Interviewer: The target is a DUF4143 domain-containing protein from Eubacteriales.

Target sequence: MSGAFFESYVFSEIYKSYLNAGKEPPIYYYRDKDKKEIDLIIYENGALYPIEIKKSASPGKEAIKHFGVLEPVTEPDKFGELSQTKIKIGNGAVVCMANDLLPIDAKNWYVPAWMI

Starting nanobody, numbered sequentially like the target: EVQLVESGGGLVQTGDSLRLSCAASGSTVEYYPMAWFRQAPGKQRELVARVLYSGSTQYADFAKVRFTISRDTAKQTVYLQMSSLRPEDTAVYYCAVLRLVILYWGQGTQVTVSS

Here is the predicted structure of the unmutated complex.
């Protein structure tokens, strides 16, 4: 099974779950001009939840390398600070073929595909 | 909108038992995996035990003999029965629910085991 097929499977399971709950799936993705990508982003309750999908039982920590693009960016101007965005960044996930839930760091987790 | 509230922590002696409770608000948690994690000072949060809707459980090695996770779906509550407590079990214990791919956490309850 290719990684692209695995990604399609995981996406379909998440999508179906929202439809079965009678909700419009709040699912997005991220890609910018610097080729930074996030496979899925779920927007719920005022927060963005970044998700990567890897066909691996033991993906590396590099799978979350682009989650930081969602953090608010502020620049000072001549009148003071720019306003922070009101959108929070929630806990991220790498959906993968691990046997059980495992931490990556304080906010991000390896999540087994069979658990979704 | 999932909110989790842990309770039952406290200061106990080596060899004592404690029962932790985690009450979920928001009716959407019934079918999702629920878990207990713990975090000692300066350490990474680690899985203690998790339970699936099916009733299937899994425990960390340190917990397999001494701890029992159980679930009351009617009350939307998960429990952790801890027995034969040791000083190394001292930690903040967190309840979690996995809603699809998103982990939601409670605020934690402190467990301190004195020698």

Designer: All structures and binding effects here are predicted, not measured.

Interviewer: In the nanobody's CDR3, Leu100 touches target Ser17 and Tyr18, and Ile102 touches target Ile42 and Tyr49. Do L100W and I102R cost us binding?

Designer: Yes, predicted binding drops, so the start remains our baseline. Trp100 reaches target Ala21 and Lys23, and Arg102 pairs with target Glu44. But binder Arg99 loses its own Glu44 salt bridge and Ile102's contact with Ile42 goes, so the gains may merely displace existing interactions.

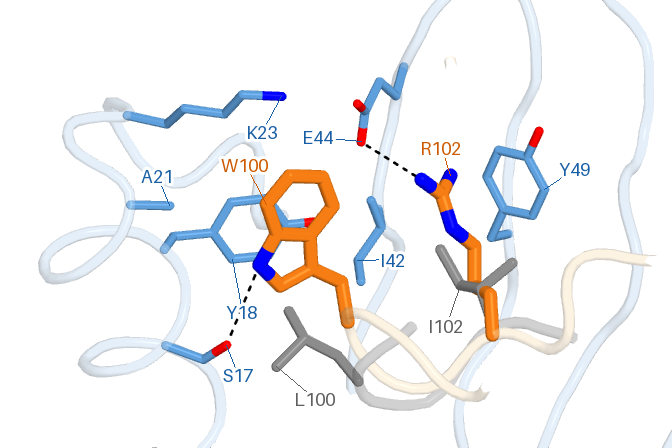
L100W and I102R near target Ser17, Tyr18, Glu44 and Tyr49, with old side chains gray, new ones orange and target residues blue. Dashes in these pictures mark polar contacts in a single prediction; some don't hold up in repeat predictions, and the text doesn't count them.

Interviewer: CDR2's Leu52 touches target Trp114. In CDR3, Leu98 meets target Val111 and Met115, while Arg99 lies between target Lys23 and Glu44. Are L52Y, L98F and R99Q bad news?

Designer: Yes, predicted binding suffers badly. No reliable bound arrangement emerges, so contacts can't tell us which mutation is responsible.

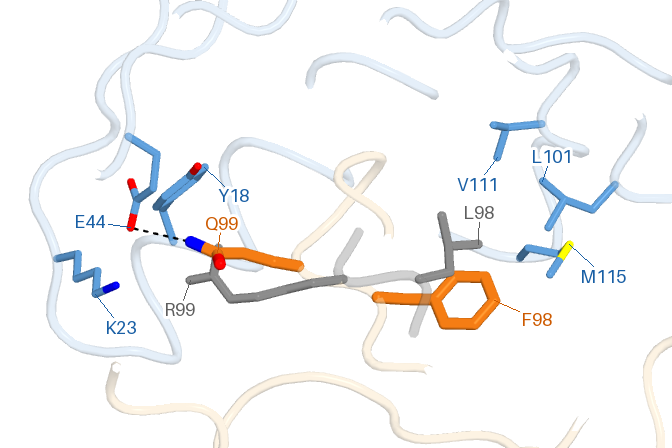
L98F and R99Q with target Lys23, Glu44, Val111 and Met115.

Interviewer: CDR2's Gln58 grazes target Asp100. CDR3's Leu103 rests on target Trp109 and makes a backbone hydrogen bond to target Asn91. Do Q58R and L103F strengthen or weaken binding?

Designer: They're predicted to strengthen it, and both join the baseline. Arg58 forms a salt bridge with Asp100, while Phe103 keeps the old contacts and adds target Leu101. Charge pairing, fuller hydrophobic packing or both could be responsible.

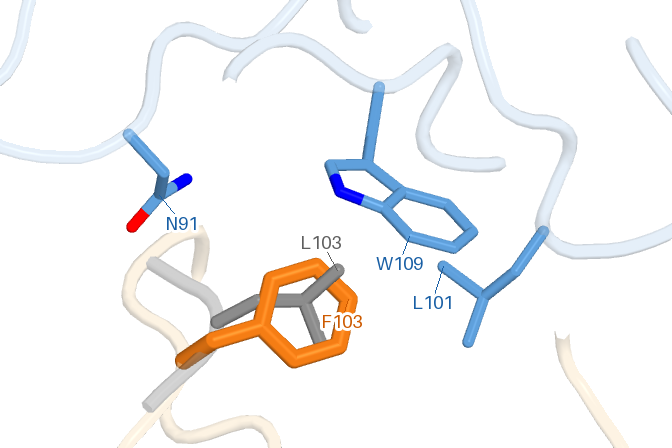
L103F beside target Asn91, Leu101 and Trp109.

Interviewer: Binder Leu98 now touches target Leu101 and Met115; Leu100, target Ile14, Ser17 and Tyr18; Ile102, target Glu44 and Tyr49. Is there a price for L98W, L100R and I102L?

Designer: Yes, a large predicted loss. Trp98 and Leu102 keep their partners, but Arg100 leaves Ile14 and Tyr18 while hydrogen-bonding to Ser17. Binder Phe103 also loses its bond to target Asn91, suggesting that the loop sits less well.

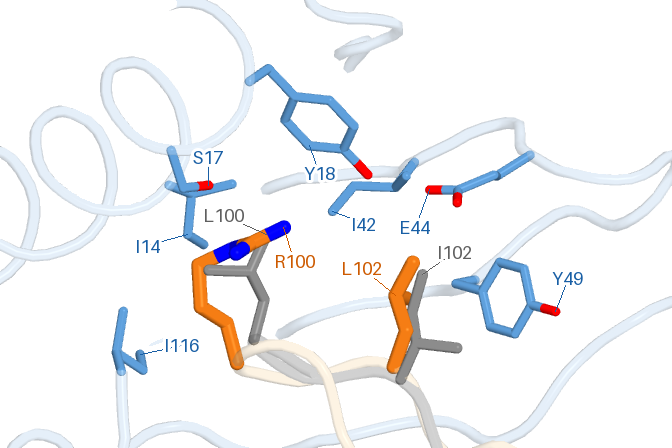
L100R and I102L among target Ile14, Ser17, Tyr18, Glu44 and Tyr49.

Interviewer: Take R58G, R99E and F103L. Arg58 pairs with target Asp100, Arg99 is near target Lys23, and Phe103 covers target Leu101 and Trp109. Bad news?

Designer: It's neutral news: predicted binding holds, and the baseline stays. Gly58 and Glu99 have no lasting contacts, while Leu103 keeps those partners. Removing the repulsion with Lys23 may offset the lost salt bridge.

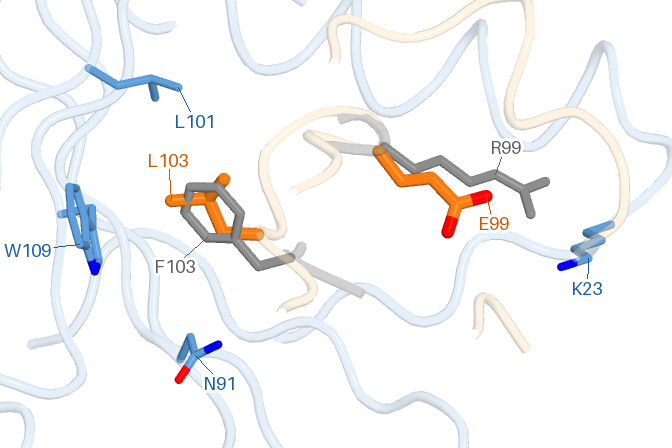
F103L and R99E with target Lys23, Asn91, Leu101 and Trp109.

Interviewer: In CDR3, Val101 nestles against target Ile51, Ala93 and Ile116, and Tyr104 hydrogen-bonds to target Glu44 and Asn45. Which way do V101S and Y104W move binding?

Designer: They're predicted to weaken it. Ser101 bonds to target Asn91's backbone but leaves both isoleucines, Trp104 only brushes Asn45, and the nanobody shifts. Serine probably suits that greasy patch poorly, though Tyr104's lost bonds may matter too.

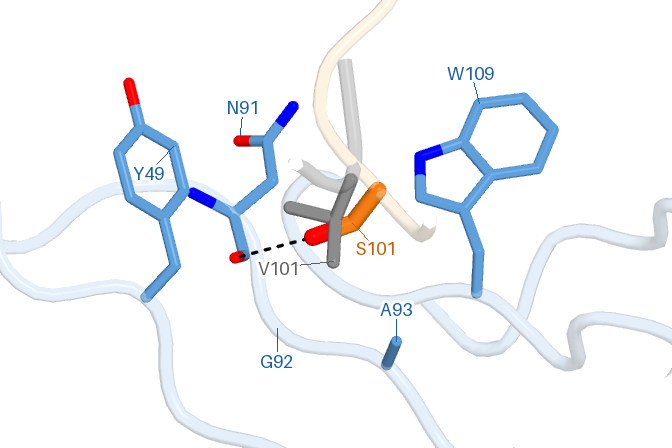
V101S near target Asn91, Gly92 and Ala93, with the old binder laid onto the new pose.

Interviewer: CDR2's Arg50 forms a salt bridge with target Asp100. Does R50L cost us anything?

Designer: No, predicted binding improves, and Leu50 enters the baseline. It only skims target Leu101 and Met115, but binder Arg58 now rests on target Trp114, and framework Gln44 and Arg45 gain contacts with target Pro103 and Trp109, respectively. Perhaps removing a long, charged side chain lets the neighbors settle against this hydrophobic surface.

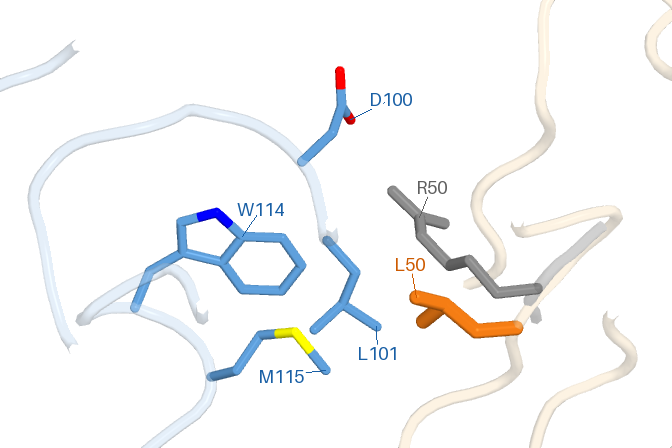
R50L near target Asp100, Leu101, Trp114 and Met115.

Interviewer: CDR1's Pro33 touches target Met115, and binder Leu100 touches target Ser17 and Tyr18. Do P33L and L100V spell trouble?

Designer: Yes, predicted binding falls. Leu33 still meets Met115, but Val100 trades its partners for target Ile14, and binder Phe103 loses target Val111. Valine may lack the reach, or proline's shape may matter.

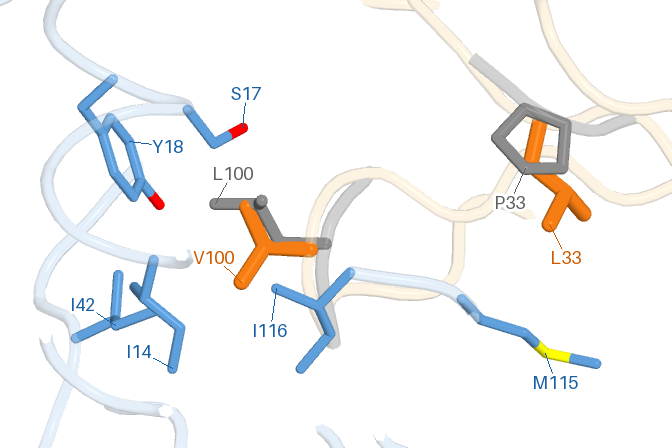
L100V and P33L with target Ile14, Ser17, Tyr18 and Met115.

Interviewer: Binder Leu50 skims target Leu101 and Met115, Arg58 touches target Trp114, and Arg99 currently pairs with target Glu44. Stronger or weaker with L50Y, R58G and R99S?

Designer: Weaker, in the prediction. Tyr50 takes over the Trp114 contact, while Gly58 and Ser99 hold nothing consistently. One added ring apparently can't make up for what the arginines supplied, though the tyrosine could itself be a poor fit.

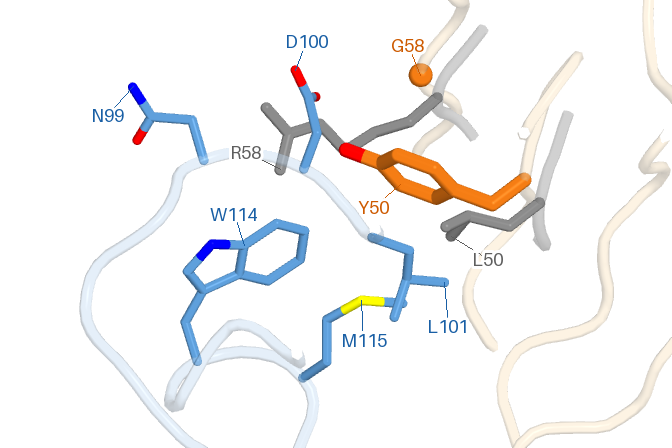
L50Y and R58G near target Asp100, Leu101, Trp114 and Met115.

Interviewer: Binder Phe103 contacts target Asn91, Leu101, Trp109 and Val111, and Tyr104 bonds to target Glu44 and Asn45. Do F103H and Y104L cost binding?

Designer: Yes, the predicted loss is severe, with no trustworthy docking to inspect. Histidine is more polar than phenylalanine, and leucine lacks tyrosine's hydroxyl, so two neighboring anchors may fail together.

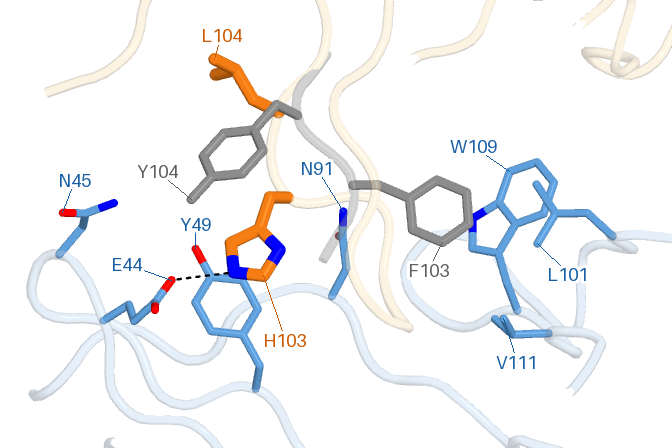
F103H and Y104L with target Glu44, Asn45, Leu101, Trp109 and Val111.

Interviewer: Binder Leu50 lightly meets target Leu101 and Met115, and Ile102 lies against target Glu44 and Tyr49. Are L50M and I102N bad news?

Designer: Yes, predicted binding suffers greatly. Met50 finds no stable partner, while Asn102 hydrogen-bonds to Glu44 and still touches Tyr49. That bond may be poor compensation for isoleucine's nonpolar bulk, but the two mutations can't be separated.

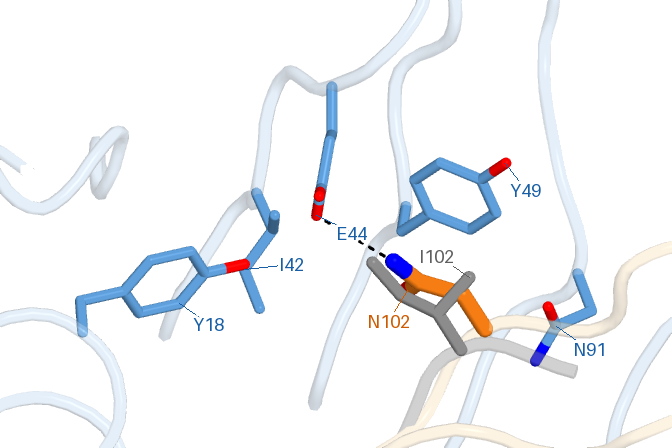
I102N beside target Ile42, Glu44 and Tyr49.

Interviewer: Binder Leu98 sits against target Leu101 and Met115. Does L98S strengthen or weaken binding?

Designer: It's predicted to weaken it sharply. Ser98 loses Leu101 and hardly reaches Met115. This lone mutation suggests that the site needs hydrophobic filling, which a small polar side chain can't give.

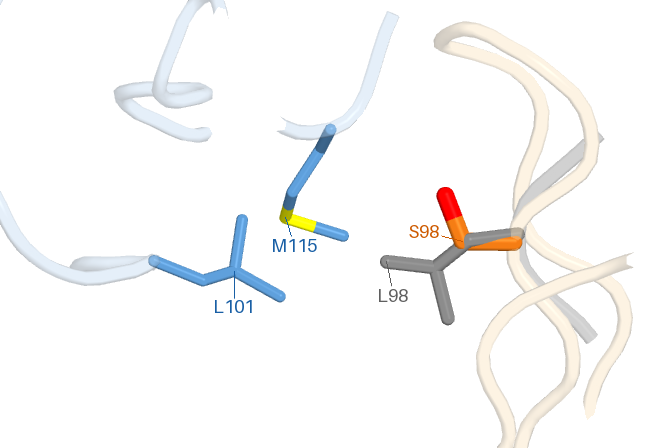
L98S beside target Leu101 and Met115.

Interviewer: Binder Pro33 rests on target Met115, which Leu50 also grazes. Do we give anything up with P33R and L50F?

Designer: Yes, predicted binding declines. Arg33 bonds to Met115's backbone, and Phe50 lies against Met115 and target Trp114. However, binder Leu52 loses Trp114 and Phe103 loses target Val111, so the larger residues may push their neighbors away.

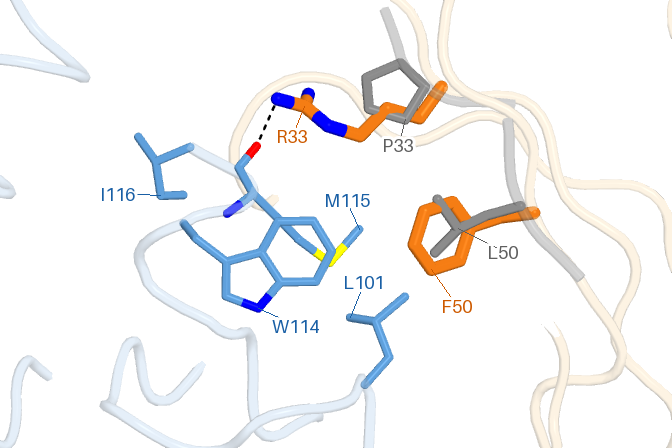
L50F and P33R near target Leu101, Trp114 and Met115.

Interviewer: What about L50Q and F103L? Leu50 brushes target Leu101 and Met115, while Phe103 spans target Asn91, Leu101, Trp109 and Val111. Bad news?

Designer: Yes, predicted binding drops. Gln50 makes only glancing contacts, and Leu103 keeps just Trp109 and the backbone bond to Asn91. Thinner packing could contribute, but F103L was tolerated in an earlier combination, so glutamine's polarity may matter too.

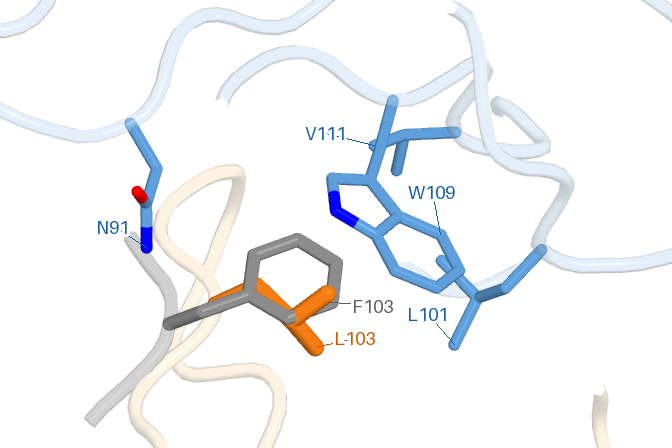
F103L with target Asn91, Leu101, Trp109 and Val111.

Interviewer: Binder Pro33 touches target Met115. Does P33L alone strengthen or weaken binding?

Designer: It's predicted to weaken it. Leu33 keeps that contact, but binder Leu98 loses Met115 and Phe103 loses target Val111. Proline's compact, rigid ring may help position CDR3. This mutation could also explain the earlier loss alongside L100V.

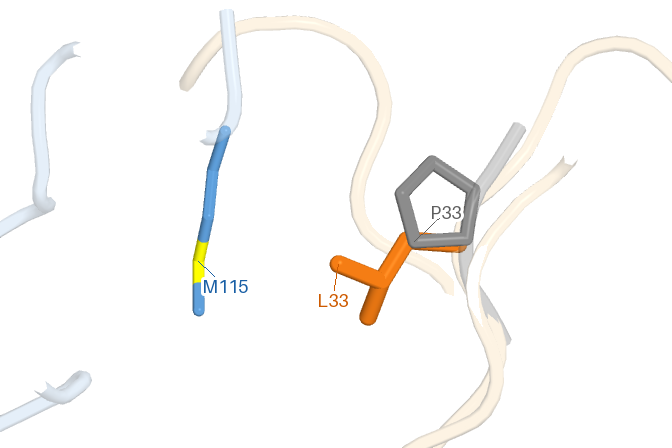
P33L beside target Met115.

Interviewer: CDR1's Thr28 and CDR2's Ser54 make no persistent target contacts. Binder Arg99 pairs with target Glu44 but is near positively charged target Lys23. Do T28G, S54D and R99E cost us binding?

Designer: No, predicted binding rises, and all three join the baseline. Gly28 and Asp54 make no lasting contacts either, and Glu99 swaps repulsion with Lys23 for repulsion with Glu44. Binder Gln44 gains a bond to target Ile104's backbone, and Leu100 reaches target Ile116. The mutated residues' own contacts don't explain the gain.

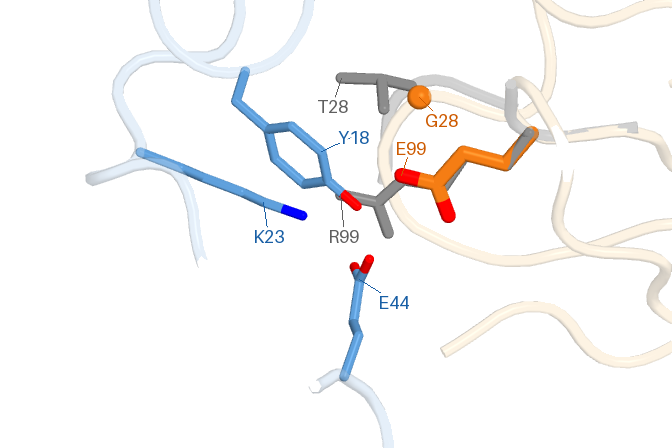
R99E and T28G with target Tyr18, Lys23 and Glu44.

Interviewer: Which design is best overall?

Designer: That one, carrying T28G, R50L, S54D, Q58R, R99E and L103F. It's predicted to bind far better than the start, with a confidently modelled interface.

Its sequence is: EVQLVESGGGLVQTGDSLRLSCAASGSGVEYYPMAWFRQAPGKQRELVALVLYDGSTRYADFAKVRFTISRDTAKQTVYLQMSSLRPEDTAVYYCAVLELVIFYWGQGTQVTVSS

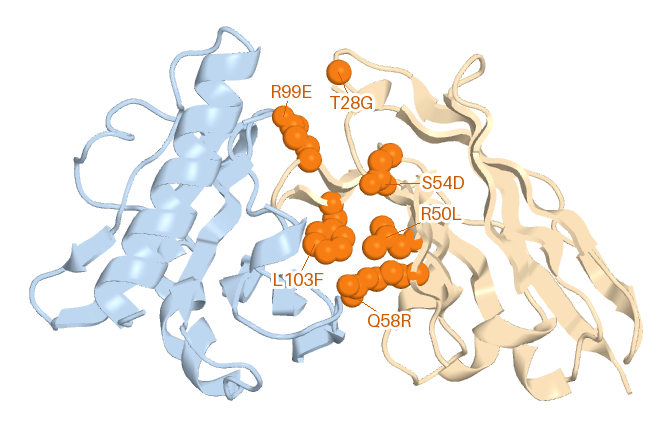
The whole final complex, with the target pale blue, the binder pale orange and side chains that differ from the start as orange spheres.

Interviewer: So what does this target want from a binder?

Designer: The predictions favor a largely hydrophobic CDR3. Binder Leu98 covers target Leu101; Leu100, target Ser17, Tyr18 and Ile116; Val101, target Ile51 and Ala93; Ile102, target Tyr49; and Phe103, target Leu101, Trp109 and Val111. Backbone bonds to target Asn91 and Tyr104's bond to target Asn45 add polar anchors.

Around target Trp114 and Met115, they favor compact binder Pro33 and Leu50, supported by Leu52 and Arg58, while framework Phe37, Arg45 and Trp105 cover target Trp109.

They disfavor serine at binder position 98 and leucine at 33. Combinations putting polar residues at 100 through 103, or aromatics at 50, also fare worse, though individual blame is uncertain. A new salt bridge or hydrogen bond seems to be a poor trade when it disturbs the surrounding packing.